# Mutations in a minibinder modelled against a Steinernema SGNH domain-containing protein

The binder covers a surface of the Steinernema SGNH domain-containing protein made up of a strand, neighbouring helices and loops, where aromatic side chains lie among charged ones. It is a 65-residue minibinder with three strands and a helix. All structures and affinities described here are predictions drawn from modelled interfaces, and none is a measurement.

Target sequence: MAKSIDEIPVEPREKYTCALMGDSLTSKTGLVESYGRTVEHSNILHMPDYSCLYVSDGATRVELDVHESPSGGGQSQFADVILMAFNVASKESFDKIENVFLPLAKKNHPQIPVILVGSDVNLRYGAGEKAWTATPEMGFDLALRIGAVEYVECSSLHGHGVRILFEAAVKSAKKHKCDQERRKRRKCVIV

Starting binder sequence: MKETSIDFSLSRTGGKLKAKLSRREIEDGKEKVIELEEFETSPKNFKKYKKLYDKAMKEVMEEEQ

Predicted starting complex, target first:
């Protein structure tokens, strides 16, 4: 394994697949689009069925293919990480995490790491009457109940937490893939 | 432009579940991570953690107007 020092070779492109799950009232598309508006030169490419996000992982750029689908895009492909998102102002979206999306993920991909996302957090702190909002404590407790590896609160409208969310997704996906390869064979033969 | 988030992370170390509250700021392409609290999960620690979390989030929301 050697690279030419005098030329910057085409680095091996790390590529991970992310399933973005959540109720239709959750701003899933907004999270992806908000990422594309970051001030860093991270790029986004929209494909018919998914979006390619280029994410910084230290000094390396990584491709994260994000599938947002009502049918749980990760079910049609392997996912390396799952983002389960709920809207902090919607009890229905919150309840669906445990009642709909967690069972689907466990059935199809029982060992894939899950990041719980509380979206539209600006709605919790805005003016006006609120019939229901999830508190940070409720989100944290839900993350513990479902075995999520992280809980992140975001606002796609303001871009709060969005870039950091996808960076966490890449780190979790990378760790999962490395762990899985070691379990499967203990690793390739060292030559 | 300044991006800020307040987040939890969970990890298992030595068979124990630990949580971290952190504030991340990205300004002019540089990330600054402030670890606000690390604790083993317990009811008492969670109440303290929540108080710190709510304070940080209110500050972020005031900056966004």
């Amino acid at each position: 394994m050697a690279k030419s020092i005098d030329e910057i070779p085409v680095e091996p492109r790390e590529k991970y697949t992310c399933a973005l799950m959540g109720d239709s009232l959750t701003s899933k598309t907004g999270l992806v689009e908000s990422y594309g508006r970051t001030v860093e030169h991270s790029n986004i490419l929209h494909m018919p069925d998914y979006s390619c996000l280029y994410v910084s992982d230290g000094a390396t750029r990584v491709e994260l293919d994000v599938h947002e689908s009502p049918s749980g895009g990760g079910q049609s492909q392997f996912a390396d990480v799952i983002l389960m998102a709920f809207n902090v102002a919607s009890k229905e979206s919150f309840d669906k995490i445990e009642n709909v999306f967690l069972p689907l993920a466990k059935k199809n991909h029982p060992q894939i790491p899950v990041i719980l996302v509380g979206s539209d957090v600006n709605l919790r702190y805005g003016a006006g009457e609120k019939a229901w909002t999830a508190t940070p404590e409720m989100g944290f407790d839900l993350a513990l109940r479902i075995g999520a590896v992280e809980y992140v609160e975001c606002s796609s409208l303001h871009g709060h937490g969005v870039r950091i969310l996808f960076e966490a997704a890449v780190k979790s996906a990378k760790k999962h893939k490395c762990d899985q390869e070691r379990r499967k064979r203990r690793k390739c033969v060292i030559v | 432009m300044k991006e800020t988030s307040i987040d939890f992370s969970l990890s298992r170390t030595g068979g124990k579940l630990k949580a971290k509250l952190s504030r991340r700021e990205i300004e002019d392409g540089k990330e600054k991570v402030i670890e606000l609290e690390e604790f083993e999960t317990s009811p008492k620690n969670f109440k303290k953690y929540k108080k710190l979390y709510d304070k940080a989030m209110k500050e972020v929301m005031e900056e966004e107007q």

Each mutant is compared with the parent sequence, the best design up to that point. Residues belong to the binder unless identified as the target's.

## Proline 43 to arginine

Predicted affinity rises, and this mutant becomes the parent sequence. Neither side chain makes lasting contact with the target from this helical position. Elsewhere, Ser5 gains contact with target His160, and Ile6 forms a backbone hydrogen bond with target Gly161. Removing proline may favor the helix, so the benefit could be indirect.

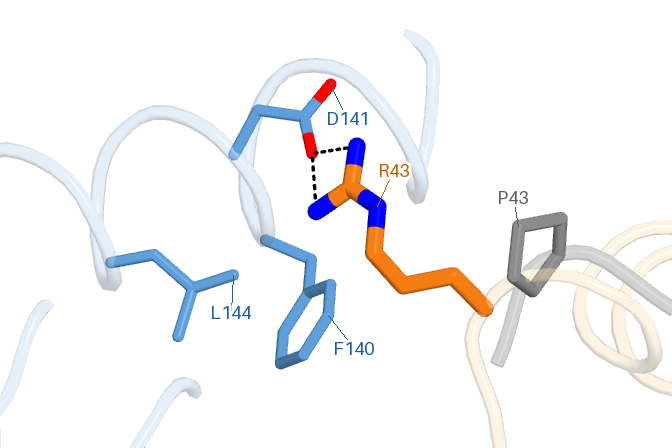
Proline 43 to arginine near target Phe140, Asp141 and Leu144, with the old binder overlaid on the new pose (old side chain gray, new orange, target residues blue). Dashes in these pictures mark polar contacts in a single prediction; the text follows the consensus of the predictions, so the two can differ.

## Isoleucine 6 to asparagine, arginine 12 to tryptophan, leucine 17 to methionine

Predicted affinity falls, and the mutations are dropped. In the parent sequence, the Ile6 backbone bonds to target His160 and Gly161, Arg12 grazes target Leu144 and Val149, and Leu17 rests against target Phe140. The mutant cannot be placed reliably. Asparagine may weaken the first strand, but the three effects are inseparable.

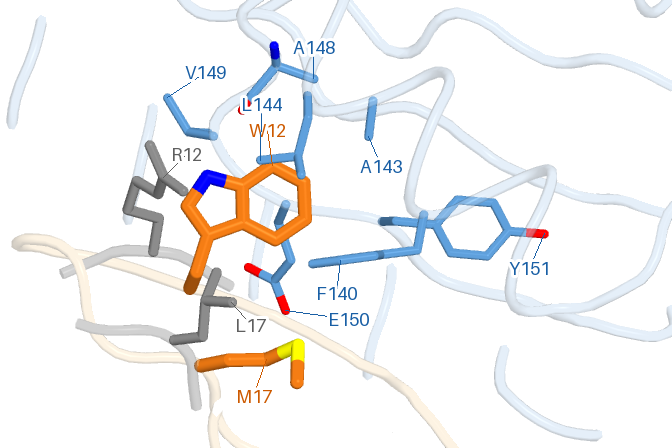
Arginine 12 to tryptophan and leucine 17 to methionine, with target Phe140, Leu144 and Val149.

## Serine 5 to glycine

This mutant scores below the parent sequence in predicted affinity and is set aside. Ser5 lies against target His160, which glycine hardly reaches, and the backbone bond between Ile6 and target Gly161 disappears. Glycine's flexibility probably loosens this part of the first strand.

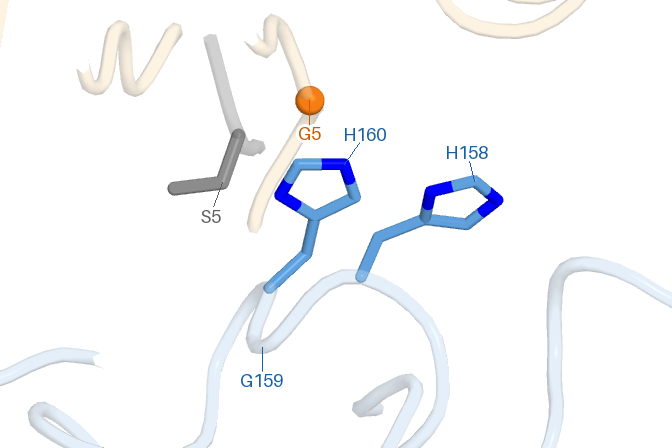
Serine 5 to glycine beside target His158, Gly159 and His160.

## Isoleucine 6 to tyrosine, lysine 20 to isoleucine, phenylalanine 46 to leucine

Predicted affinity decreases sharply, so the parent sequence stays. Before mutation, Ile6 holds the target's His160 loop through backbone bonds, Lys20 on the second strand has no regular partner, and helical Phe46 touches target Glu137. No dependable pose emerges afterwards, leaving the cause unresolved.

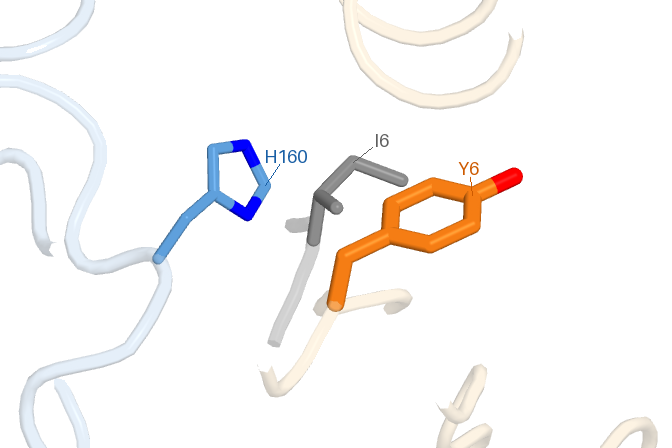
Isoleucine 6 to tyrosine beside target His160.

## Isoleucine 6 to threonine, leucine 10 to asparagine, arginine 12 to valine

Predicted affinity is much lower, and none of these first-strand mutations is kept. Leu10 ordinarily meets target Phe140 and pairs its backbone with target Tyr151, between the loop bonds of Ile6 and the light contacts of Arg12. The mutant's placement is uncertain. Polar asparagine plausibly suits the phenylalanine ring poorly, though it is not tested alone.

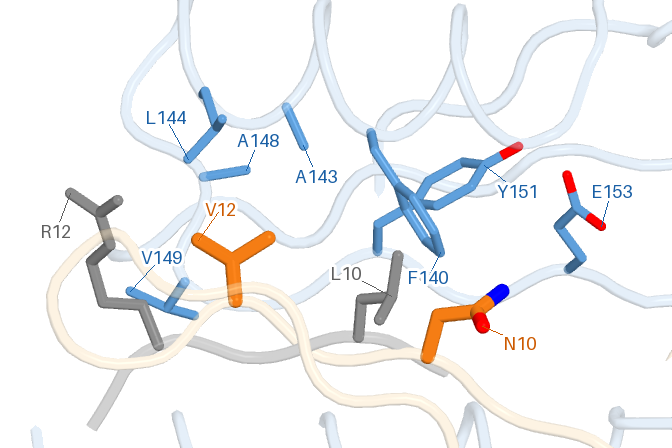
Leucine 10 to asparagine and arginine 12 to valine, with target Phe140, Leu144, Val149 and Tyr151.

## Glutamate 31 to aspartate

Predicted affinity is essentially unchanged, and Glu31 stays on the third strand. The shorter acid keeps the salt bridge to target Arg163 but sits near the like charge of target Glu167, which gains a salt bridge from Arg24. Ser5 trades contact with target His160 for hydrogen bonds to the target's Gly159 and Gly161 backbone. These shifts may cancel.

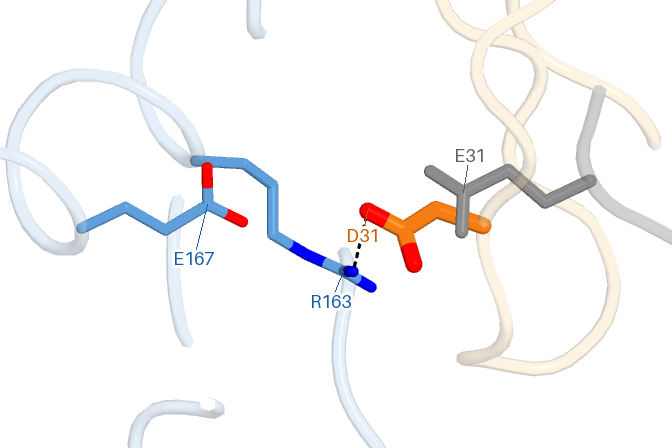
Glutamate 31 to aspartate with target Arg163 and Glu167.

## Aspartate 7 to methionine, phenylalanine 8 to tyrosine, methionine 57 to leucine

Predicted affinity falls steeply, and the mutant is discarded. In the parent sequence, Asp7 touches target Ile164, while Phe8 sits against target Pro136, Tyr151 and Glu153, pairing its backbone with the last. Helical Met57 spans target Tyr125 and His160. An added hydroxyl or a branched leucine could crowd these sites, but the mutant gives no trustworthy pose to check.

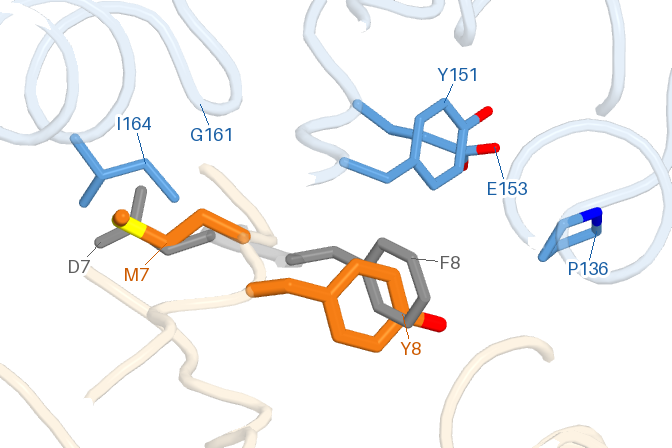
Phenylalanine 8 to tyrosine and aspartate 7 to methionine, overlaid on the earlier pose, with target Pro136, Tyr151, Glu153 and Ile164.

## Serine 5 to isoleucine

Predicted affinity increases, making this the new parent sequence. The contact at position 5 moves from target His160 to Gly159, and Glu31 gains a hydrogen bond involving backbone with target Glu40. Isoleucine branches close to the backbone and favors strands, so it may steady a segment that glycine seems to loosen.

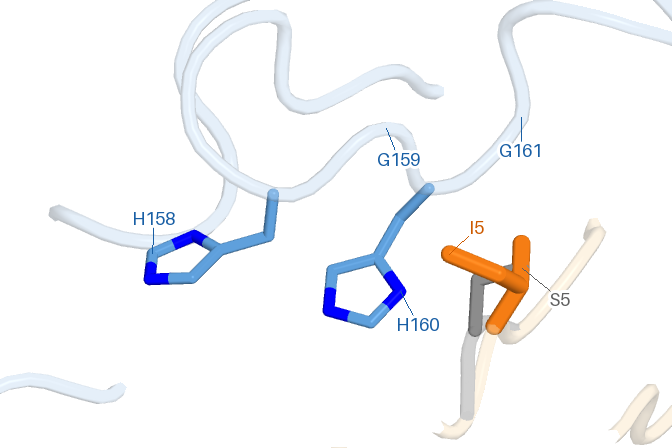
Serine 5 to isoleucine beside the target loop from His158 to Gly161.

## Isoleucine 6 to tyrosine, glutamate 31 to aspartate, lysine 50 to leucine

Predicted affinity is lower, and the mutations are not retained. Tyr6 preserves the backbone bonds and adds packing against target His160, so tyrosine here does not by itself preclude a pose. Asp31 keeps the bridge to target Arg163 but loses the bond to target Glu40. Helical position 50 shifts from target Pro136 to Glu137. These contacts do not clearly explain the decline.

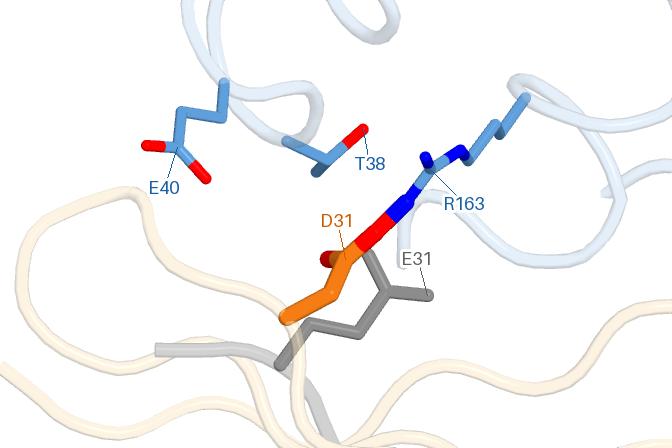
Glutamate 31 to aspartate with target Thr38, Glu40 and Arg163.

## Lysine 47 to arginine

Predicted affinity holds level, and the parent sequence stands. The mutation conserves a positive charge on the helix, and neither residue engages the target consistently.

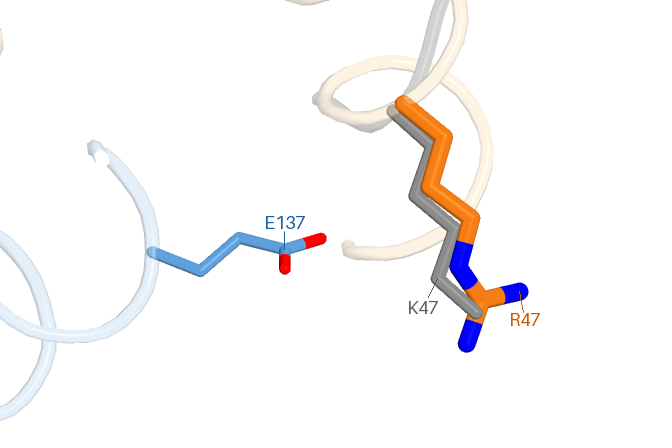
Lysine 47 to arginine near target Glu137.

## Arginine 12 to histidine, phenylalanine 46 to alanine, lysine 58 to tryptophan

Predicted affinity barely moves, and the mutant is not adopted. His12 sits more firmly against target Leu144 than arginine and adds a backbone bond with target Val149. Ala46 gives up the ring's contacts with target Pro136 and Glu137, while Trp58, like lysine, meets target Tyr125. A gain on the strand may offset a loss on the helix.

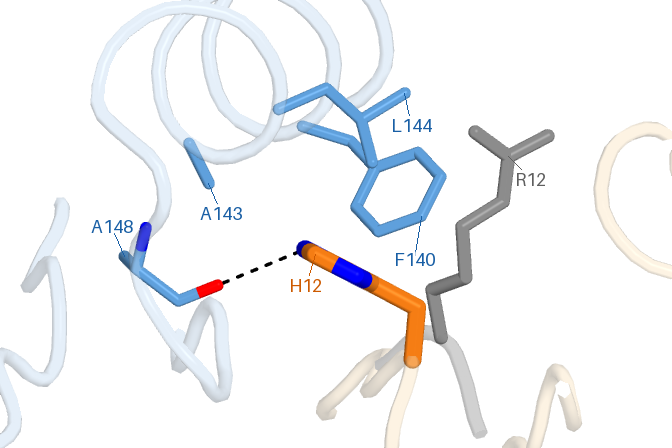
Arginine 12 to histidine with target Phe140, Ala143, Leu144 and Ala148.

## Aspartate 54 to leucine

Predicted affinity is about the same, so Asp54 remains in the helix. Leucine cannot make aspartate's hydrogen bond to target Tyr125 and leans on target Pro136 instead. Lys50 gains a salt bridge to target Glu137, and Met61 reaches target Tyr125, which may compensate.

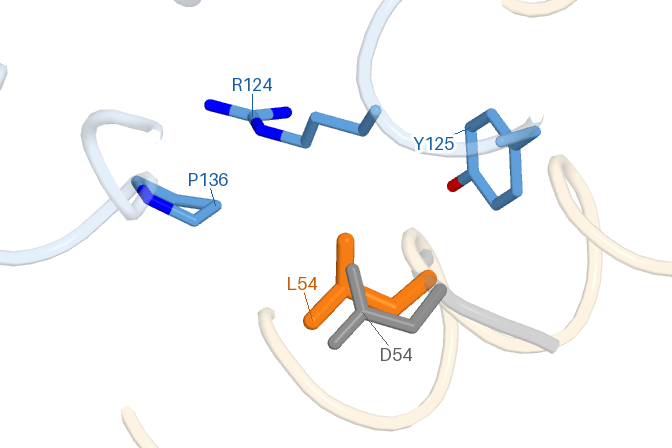
Aspartate 54 to leucine with target Arg124, Tyr125 and Pro136.

## Lysine 20 to proline, lysine 50 to valine, aspartate 54 to glutamate

In predicted affinity, this mutant scores below the parent sequence, which is retained. Pro20 loses lysine's faint contact with target Ile164, Val50 adds target Glu137 to the existing Pro136 contact, and Glu54 leaves target Tyr125 for Pro136. Leucine 54 makes that same move without a net cost, so disruption of the second strand by proline is a likelier, though unproven, cause.

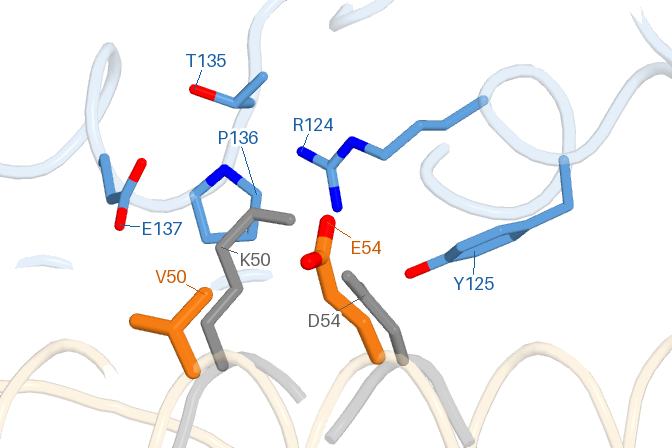
Aspartate 54 to glutamate and lysine 50 to valine, with target Tyr125, Pro136 and Glu137.

## Glutamate 3 to lysine, phenylalanine 46 to leucine, lysine 58 to arginine

Predicted affinity is higher, and all three mutations enter the parent sequence. Position 3, previously unengaged on the first strand, now brushes target His158. Leu46 turns from target Pro136 and Glu137 to Phe140, Arg58 keeps the contact with target Tyr125, and Ile26 gains target Thr38. Pairing leucine with an aromatic ring may help, but the credit cannot be divided.

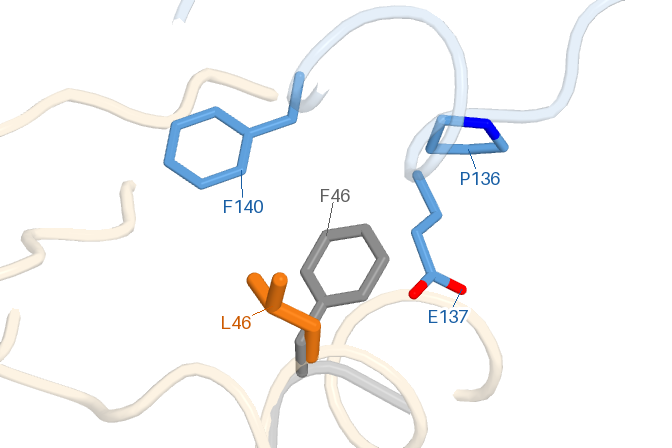
Phenylalanine 46 to leucine with target Pro136, Glu137 and Phe140.

## Aspartate 7 to glutamate

Predicted affinity stays comparable, and the parent sequence is unchanged. The longer acid exchanges a hydrogen bond to the target's Gly161 backbone for a salt bridge to target Arg163, still touching target Ile164. Ile26 and Glu31 lose packing against target Thr38 and Arg163 respectively, suggesting an even trade.

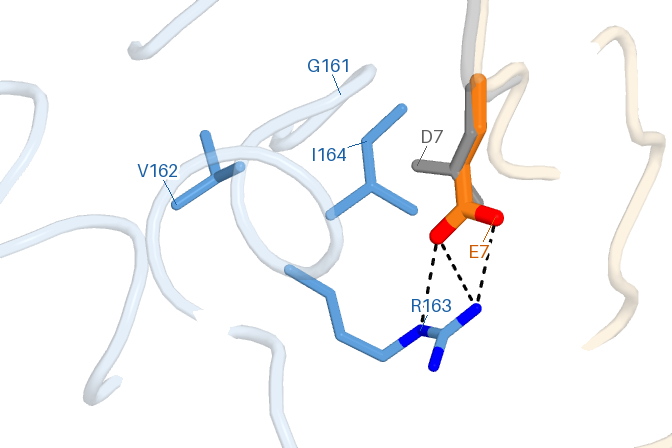
Aspartate 7 to glutamate with target Gly161, Arg163 and Ile164.

## Lysine 3 to methionine, arginine 58 to glutamine, glutamate 64 to glutamine

Predicted affinity shows no clear change, and the mutations are left behind. Met3 skims target Arg37 and Thr38 as well as His158, and Ile5 gains target Thr38. On the helix, Gln58 has less contact with target Tyr125 than arginine, while Gln64 keeps the hydrogen bond to target His158 without the packing. That bond apparently needs no charge.

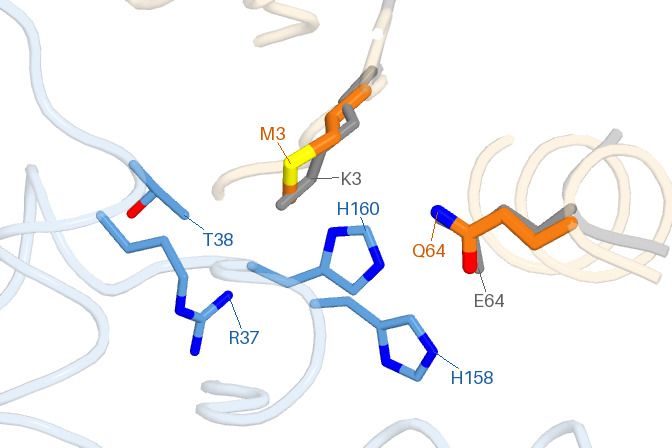
Glutamate 64 to glutamine and lysine 3 to methionine, with target Arg37, Thr38, His158 and His160.

## Aspartate 7 to glutamate, lysine 47 to arginine, lysine 50 to isoleucine

Predicted affinity rises, and the trio is carried forward. Glu7 again bridges to target Arg163, while Glu31 loses its own bridge there. Arg47 and Arg43 now form salt bridges with target Glu137, and Ile50 extends the contact at target Pro136 to Glu137. Glu7 and Arg47 were each neutral alone, the latter in an earlier parent sequence, so the gain may reflect Ile50 or the combination. Removing lysine's charge might let the arginines approach the acid.

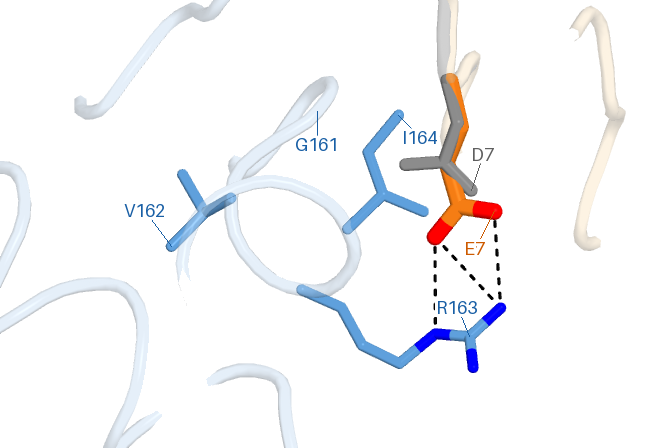
Aspartate 7 to glutamate with target Gly161, Val162, Arg163 and Ile164.

## Methionine 1 to glycine, serine 9 to alanine, methionine 61 to isoleucine

Predicted affinity is similar, and the parent sequence is kept. Position 1 remains unengaged. On the first strand, Ala9 loses serine's hydrogen bond to target Glu150 but still touches it and target Val152. Helical Ile61 retains target Asn122 and Tyr125 but loses His158, while Glu64 gains a bond to target His160, perhaps balancing the losses.

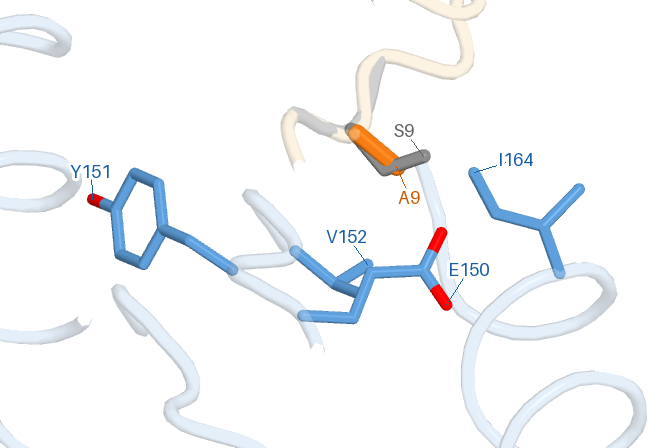
Serine 9 to alanine with target Glu150, Tyr151, Val152 and Ile164.

## The final design

The best design carries Lys3, Ile5, Glu7, Arg43, Leu46, Arg47, Ile50 and Arg58. Its predicted affinity is far higher than that of the starting binder, and its interface is modelled with confidence.

Final binder sequence: MKKTIIEFSLSRTGGKLKAKLSRREIEDGKEKVIELEEFETSRKNLRKYIKLYDKAMREVMEEEQ

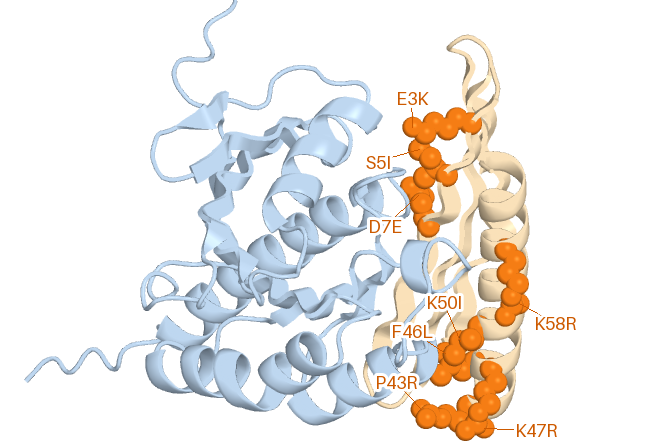
The final complex, with the target pale blue, the binder pale orange and side chains that differ from the start as orange spheres.

## What the predictions favor

The predictions favor a binder strand whose backbone pairs through positions 6, 8 and 10 with target Gly161, Glu153 and Tyr151. Strand-forming isoleucine suits position 5, and either acid at position 7 can serve near target Arg163 and Ile164. Leucines at 10, 17 and 46 supply nonpolar cover for target Phe140.

On the helix, the favored arrangement sets arginines 43 and 47 against the target's acidic Glu137 and Asp141 patch, with Ile50 and Tyr53 over target Pro136. Tyr53 also bonds to target Glu153. Asp54 and the long side chains at 57, 58 and 61 surround target Tyr125, and a hydrogen-bonding residue at 64 meets target His158.

The predictions disfavor glycine at 5 and proline at 43. With less certainty, because the mutations come in groups, they also argue against proline at 20, polar replacements for Ile6 or Leu10, and changing positions 7, 8 and 57 together. A new salt bridge or hydrophobic contact that merely displaces another tends to leave predicted affinity where it was.